# Varying a nanobody against a thioredoxin-like fold protein

A site built largely from loops poses a mixed chemical problem: exposed backbone needs hydrogen-bond partners, while nonpolar patches lie beside acidic side chains that are costly to strip of water. Here such a site, on a thioredoxin-like fold domain-containing protein from Pseudomonadota, was paired with a 120-residue nanobody. All structures and binding effects were computed, and none was tested experimentally.

Target sequence: MRYRARYAALLCLALSGAEPALSGQLHLATDLNQTGALSETRGIPIVLFFSTADCEYCEAVRTEFLNHITTDTDKTERALLREIRLDSVDQLVGFDRQQTTHAGFADRRGIELVPTIQFTDGRGTELEDQIVGLGTLGFYGAYLDRGIDRALDKLRNQIKD

Starting nanobody: QVQLVESGGGVVQPGRSLRLSCAASGFTYPIRWSGWYRQAPGKQRELVASIYVSSGMWNYADSVKGRFTISRDNSKNTMYLQMNSLKPEDTAVYYCATLANLPGLVNHYWGQGTQVTVSS

Predicted starting complex, target first:
């Protein structure tokens, strides 16, 4: 019974990444090629949130801004949110189907400061300037919304072309 | 100012051991996490071992589990990587890395790297 409970919990963790990919909910990245295909199909940007464990500033961004996007249905149709952890060896499929890890992916994108937000298209190309650090917390939400809005406009213009 | 200095690299035969050291100096804010990356010829750089300073929790890449051991001496602000049962595929430049707090962010710092060569 306890062994099955532990095994079931592990299986639940393995399954959680597949289901929430369709909402604006923040999830640890597992397959950015799949996320990229969703981004292209729905015409919405990807928000990459770079973080590390034991990072109070990262937690503030996650809990105060990124988790709240899922409570507004108009905003949940505006972006796909994925978390990348600089300190993690967890497996990750990159935008081009390259097998990598969270740490390896972050290193190749040149991420040296966290929290950092990148706004990308379905191929991982940045659409807007990234947000680095926490700065003034009172304006962070406005910077995030503006970044998403501008990334959306660029994608919708590309789709019309 | 901020420096990470690696030592202990070299040329060894397969099955032998090496111990890498990383001395940290010049940090005015706390180091929270330390890790060892490696880059083999023609490969992308990869994180192979890490340790959290306050909890002592560690993580290893599958390729080194059971062979490599990371440790830290907080009194000397020095991190170590004990590498046992070395294989030719462990040949790489090994980089020491840290995450340290700054106001409003956490910054990633790197050493210069030390060469480890495992060959007959």
């Amino acid at each position: 019974m306890r062994y099955r409970a532990r095994y079931a919990a592990l299986l639940c963790l393995a399954l959680s990444g597949a289901e929430p990919a369709l909402s604006g909910q923040l999830h640890l990245a597992t397959d950015l090629n799949q996320t990229g295909a969703l981004s292209e199909t729905r015409g919405i940007p990807i928000v990459l949130f770079f973080s590390t464990a034991d990072c109070e500033y990262c937690e503030a961004v996650r809990t105060e801004f990124l988790n709240h996007i899922t409570t507004d249905t108009d905003k949940t149709e505006r972006a796909l949110l994925r978390e990348i952890r600089l300190d993690s060896v967890d497996q990750l499929v990159g935008f081009d189907r390259q097998q990598t890890t969270h740490a390896g992916f972050a290193d190749r994108r040149g991420i040296e400061l966290v929290p950092t937000i990148q706004f990308t298209d379905g191929r991982g190309t940045e659409l807007e300037d990234q947000i680095v650090g926490l700065g003034t917390l009172g304006f962070y939400g406005a910077y995030l919304d503006r970044g998403i809005d501008r990334a959306l406009d660029k994608l919708r213009n590309q789709i019309k072309d | 100012q901020v420096q990470l200095v690696e030592s202990g690299g070299g040329v060894v035969q397969p099955g032998r051991s090496l111990r890498l050291s990383c001395a940290a100096s010049g940090f005015t804010y706390p180091i929270r996490w330390s890790g060892w990356y490696r880059q083999a010829p023609g490969k992308q750089r990869e994180l192979v071992a890490s340790i959290y300073v306050s909890s002592g929790m560690w993580n290893y890449a599958d390729s080194v589990k059971g062979r490599f051991t990371i440790s830290r001496d907080n009194s000397k602000n020095t991190m170590y990587l004990q590498m046992n049962s070395l294989k030719p595929e462990d040949t790489a430049v090994y980089y020491c890395a840290t995450l340290a707090n700054l106001p409003g962010l956490v910054n990633h710092y790197w050493g210069q790297g030390t060469q480890v060569t495992v060959s007959s």

Numbering is sequential along each chain, with no antibody scheme. In the starting design, the first running best, the binder's CDR3 loop made backbone hydrogen bonds to target Glu112, Val114 and Leu134. CDR1 and CDR2 faced target Asp54 and Asp87, and the framework reached a target helix.

## Tyr52Arg and Val106Tyr

Versus the running best, Tyr52Arg with Val106Tyr was predicted to bind far worse. In CDR2, Tyr52 had contacted target Ala53 and hydrogen-bonded to Asp87, while Val106 in CDR3 had rested against target Cys55 and Val114. The variant could not be placed reliably, and neither mutation could be blamed alone.

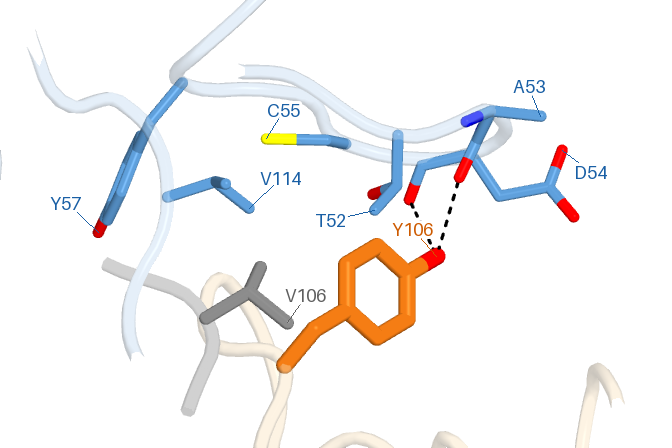
Val106Tyr near target Cys55 and Val114, with the old side chain gray, the new one orange and target residues blue. The close-ups each come from a single predicted structure, whose polar contacts are dashed; the text follows the consensus of the predictions, so the two can differ.

## Leu99Asn

There was reason to expect that Leu99Asn made binding weaker. Leu99 in CDR3 had leaned on target Thr52. A polar amide may have replaced that nonpolar contact poorly, though no dependable pose emerged to show this.

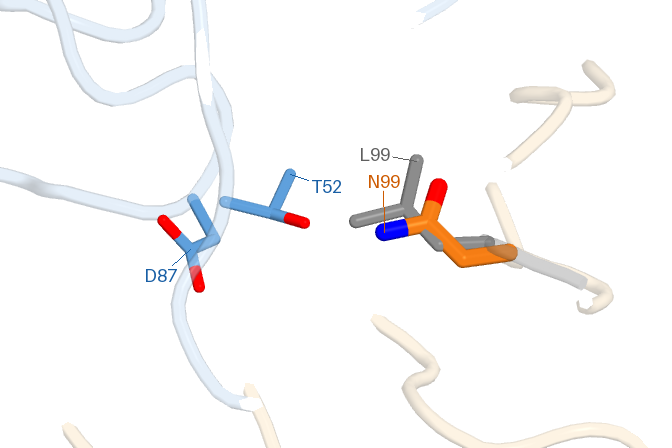
Leu99Asn with target Thr52 and Asp87.

## Arg32Ser

Arg32Ser, placed in the running best, shifted predicted binding favorably and was carried forward. This CDR1 arginine had formed a salt bridge with target Asp54, which serine only grazed. Binder Leu105 also lost contact with target Gly133. These losses did not explain the gain, but perhaps the bridge had never repaid the cost of immobilizing a long side chain.

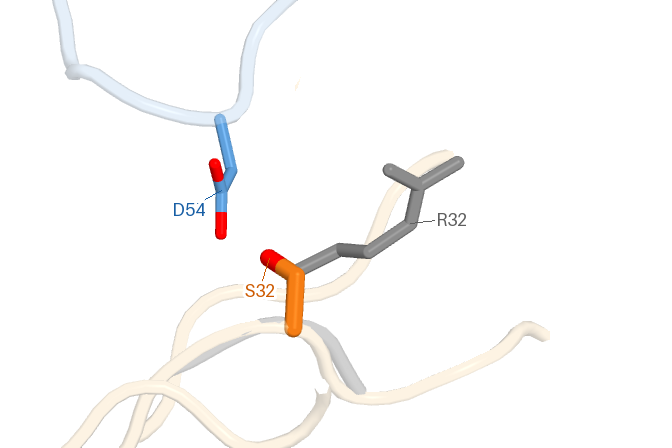
Arg32Ser beside target Asp54.

## His108Tyr

In the binder's CDR3, His108Tyr weakened predicted binding. Tyrosine preserved the packing and backbone hydrogen bond with target Glu112, and also touched target Leu86 and hydrogen-bonded to its backbone. The larger ring may have carried a cost that these added contacts did not reveal.

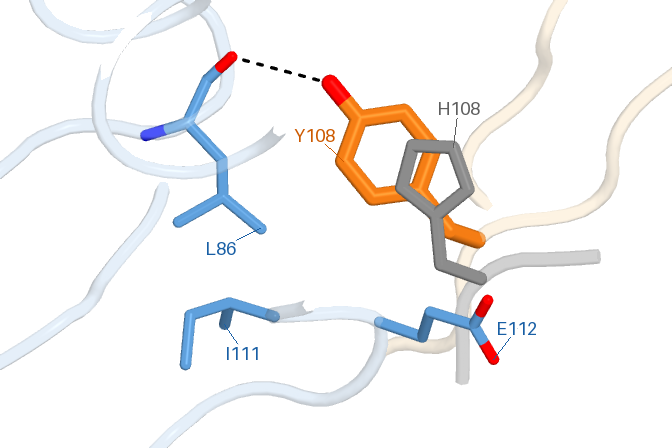
His108Tyr among target Leu86, Ile111 and Glu112.

## Ser50Asp

As modeled, Ser50Asp was a loss for binding. Ser50 in CDR2 had lain just within reach of target Asp87. With aspartate, the nanobody adopted a different pose, in which the new side chain met target Phe139 and hydrogen-bonded to Tyr143. Repulsion from target Asp87 plausibly disfavored the original arrangement.

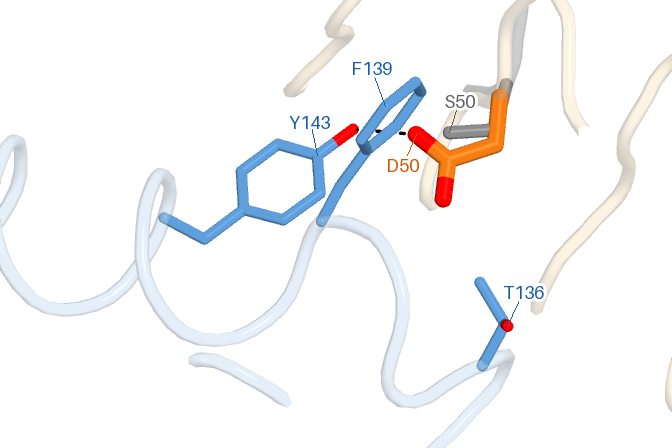
Ser50Asp with target Thr136, Phe139 and Tyr143, the old binder laid onto the new pose.

## Ser32His

The model indicated that Ser32His weakened the interface. Histidine pressed against target Asp54, which serine had hardly reached, and hydrogen-bonded to the backbone of target Ala53. Binder Val106 also gained contact with target Thr52. Serine had now outperformed two larger, better-connected residues, suggesting that small size suited this position.

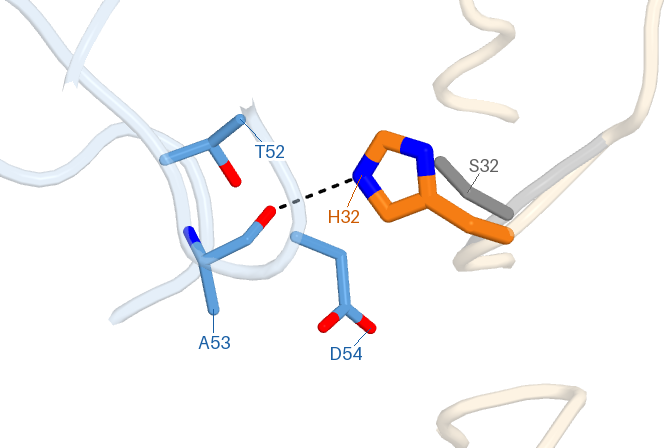
Ser32His beside target Thr52, Ala53 and Asp54.

## Val106Ile

Compared with the running best, Val106Ile was expected to bind worse. Both residues sat against target Cys55 and Val114 and shared a backbone hydrogen bond with the latter. The unchanged contacts offered no explanation, although a snug space might have had little room for another carbon.

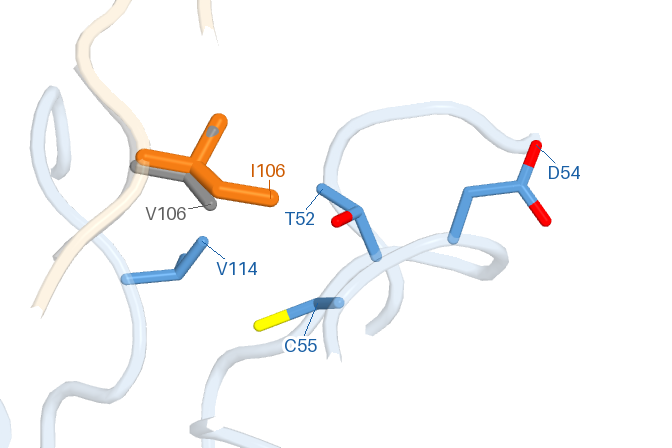
Val106Ile among target Thr52, Asp54, Cys55 and Val114.

## Gly104Phe

There were grounds to expect stronger binding from Gly104Phe, which joined the running best. This CDR3 glycine had hydrogen-bonded through its backbone to target Tyr57 and Leu134. Phenylalanine kept both bonds and added packing against target Tyr57, Leu134 and Gly135, probably helping by covering nonpolar surface.

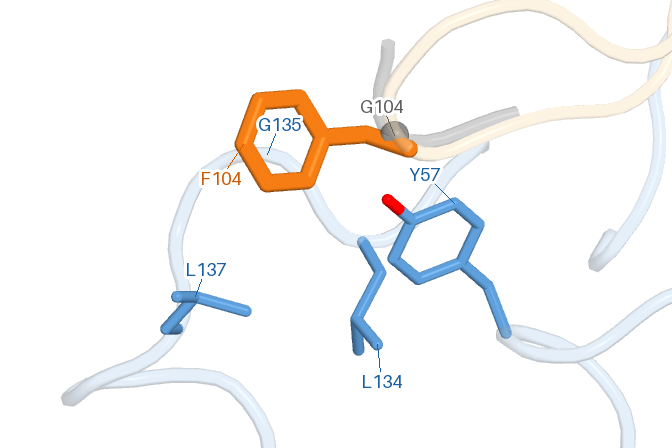
Gly104Phe with target Tyr57, Leu134 and Gly135.

## Leu105Phe and Asn107Arg

Introduced together, Leu105Phe and Asn107Arg moved predicted binding in a favorable direction, and both were kept. The two CDR3 positions lay against target Leu113 before and after, so the contacts did not account for the gain. Arginine may have complemented the acidic surroundings, but neither mutation was tested alone.

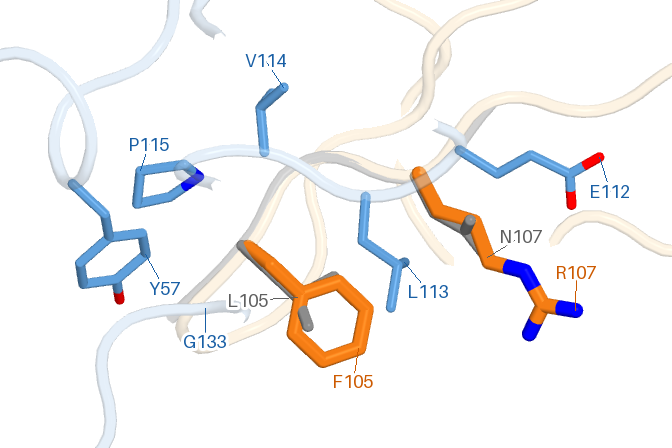
Leu105Phe and Asn107Arg around target Glu112, Leu113 and Gly133.

## Trp58Thr, Phe104Gly, Phe105Leu and His108Leu

Across CDR2 and CDR3, Trp58Thr, Phe104Gly, Phe105Leu and His108Leu jointly strengthened predicted binding, giving a new running best. Binder position 58 had no lasting target contact with either residue. Restored Gly104 gave up packing against target Leu134 but held its backbone bonds, and restored Leu105 touched target Gly133 as well as Leu113. Leu108 engaged target Glu112 as histidine had.

In the framework, Arg45 gained packing against target Asp107, while Gln44 lost a hydrogen bond to target Arg108. No single mutation could be credited, so the result did not show that removing either phenylalanine helped.

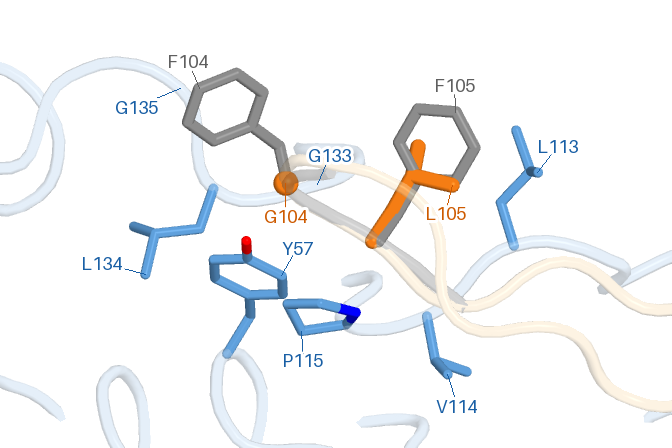
Phe104Gly and Phe105Leu near target Tyr57, Leu113, Gly133 and Leu134.

## Met57Lys and Leu105Ala

Met57Lys with Leu105Ala read as a non-event for predicted binding and was not adopted. Position 57 in CDR2 made no steady contact either way. Ala105 merely brushed target Leu113 and Gly133, where leucine had packed. The two framework contact changes just described were reversed, and binder Asn101 lost a hydrogen bond to the backbone of target Asp54. Leucine's packing appeared dispensable, unless lysine compensated.

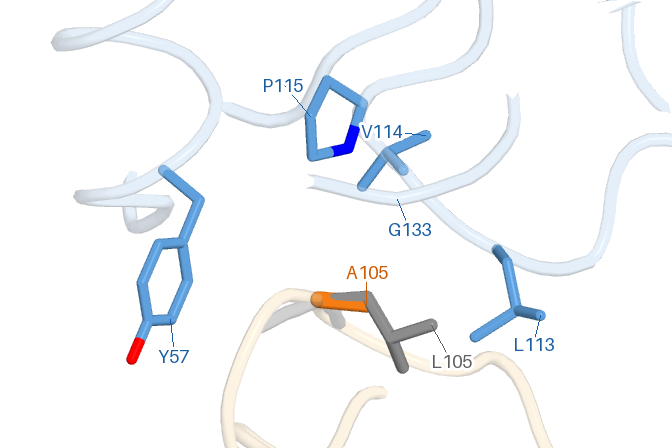
Leu105Ala with target Leu113, Pro115 and Gly133.

## Trp33Lys and Leu105Met

According to the model, Trp33Lys with Leu105Met greatly weakened the interface. Methionine retained leucine's contacts. In CDR1, lysine replaced tryptophan's packing against target Asp87 with a salt bridge, and binder Leu47 also reached that aspartate. However, binder Tyr52 lost its hold on target Ala53 and Asp87. The tryptophan ring may have supported this patch, although the paired mutations left that unproven.

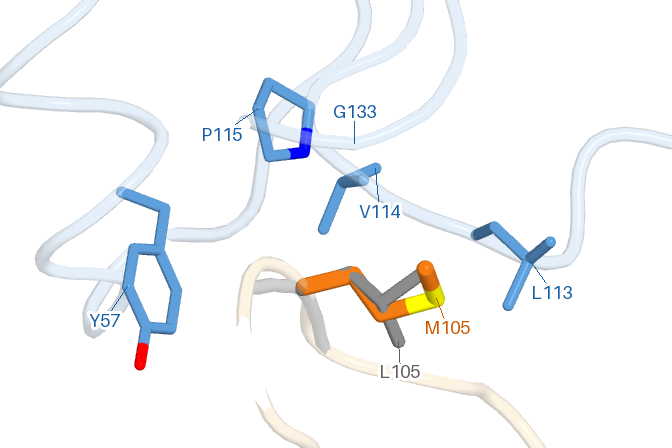
Leu105Met with target Leu113, Pro115 and Gly133.

## Trp33Phe, Tyr52Arg, Gly104Asp and Leu108Val

Against the running best, the variant combining Trp33Phe, Tyr52Arg, Gly104Asp and Leu108Val was computed to bind worse. Binder Phe33, Asp104 and Val108 kept their predecessors' contacts, and Ser32 settled against target Asp54. Arg52 exchanged tyrosine's contacts for salt bridges to target Asp54 and Asp87, plus packing against the former. New charge pairs did not ensure a gain, and the source of the loss remained unresolved.

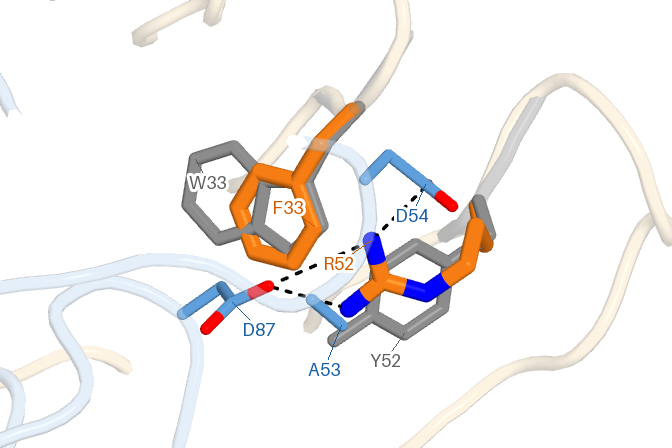
Tyr52Arg and Trp33Phe facing target Ala53, Asp54 and Asp87.

## Pro30Thr and Leu105Ala

Pro30Thr with Leu105Ala was expected to make binding neither appreciably stronger nor weaker, so the running best stood. Position 30 in CDR1 had no persistent target contact before or after. Ala105 again surrendered packing against target Leu113 and Gly133, and binder Asn101 again lost its bond to target Asp54. This repetition with a different partner mutation suggested that position 105 needed little bulk.

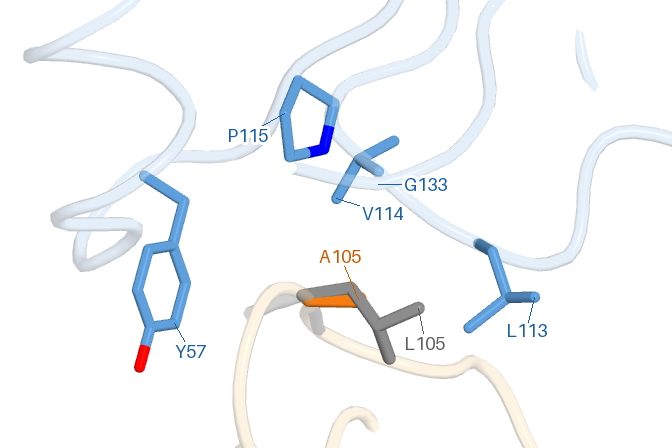
Leu105Ala near target Tyr57, Leu113 and Gly133.

## Gly104Asn

Gly104Asn, placed in the running best, left predicted binding about where it was and was not retained. Asparagine preserved the backbone bonds to target Tyr57 and Leu134 and added packing against the latter. Its polar amide presumably gained less from this surface than phenylalanine's ring had in an earlier background.

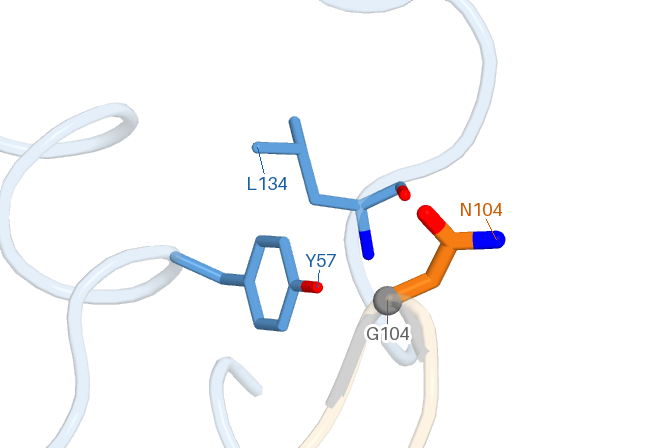
Gly104Asn beside target Tyr57 and Leu134.

## The overall best design

The best design carried Arg32Ser, Trp58Thr, Asn107Arg and His108Leu. It was predicted to bind far better than the start, and its interface was modeled with confidence.

Final sequence: QVQLVESGGGVVQPGRSLRLSCAASGFTYPISWSGWYRQAPGKQRELVASIYVSSGMTNYADSVKGRFTISRDNSKNTMYLQMNSLKPEDTAVYYCATLANLPGLVRLYWGQGTQVTVSS

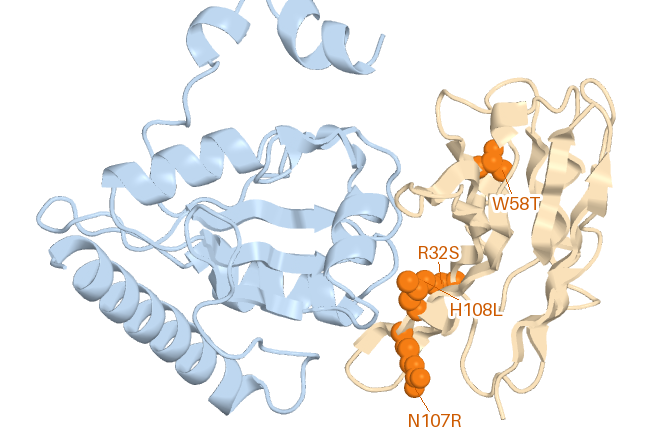
The whole final complex, with the target pale blue, the binder pale orange and side chains that differ from the start as orange spheres.

## What the predictions favored

The predictions favored a CDR3 whose backbone at positions 104, 106 and 108 paired with target Leu134, Val114 and Glu112, respectively. Compact valine was preferred at binder position 106, and nonpolar leucine at 99. Position 104 accepted glycine or asparagine and, in one background, benefited from phenylalanine, while 105 tolerated nonpolar residues of varied size. Binder Thr58, Arg107 and Leu108 were supported only in combinations.

Outside CDR3, the favored binder kept aromatic Trp33 and Tyr52 against target Asp87, with a small serine at position 32. Its framework residues Gln44, Arg45, Leu47 and Trp110 met the target's helical Ala103, Asp107 and Arg108, though they were never varied.

The predictions argued against an acid at binder position 50, asparagine at 99, extra bulk at 32 or 106, and tyrosine at 108. They also gave no support to trading the aromatic residues at 33 and 52 for salt bridges with the target's aspartates.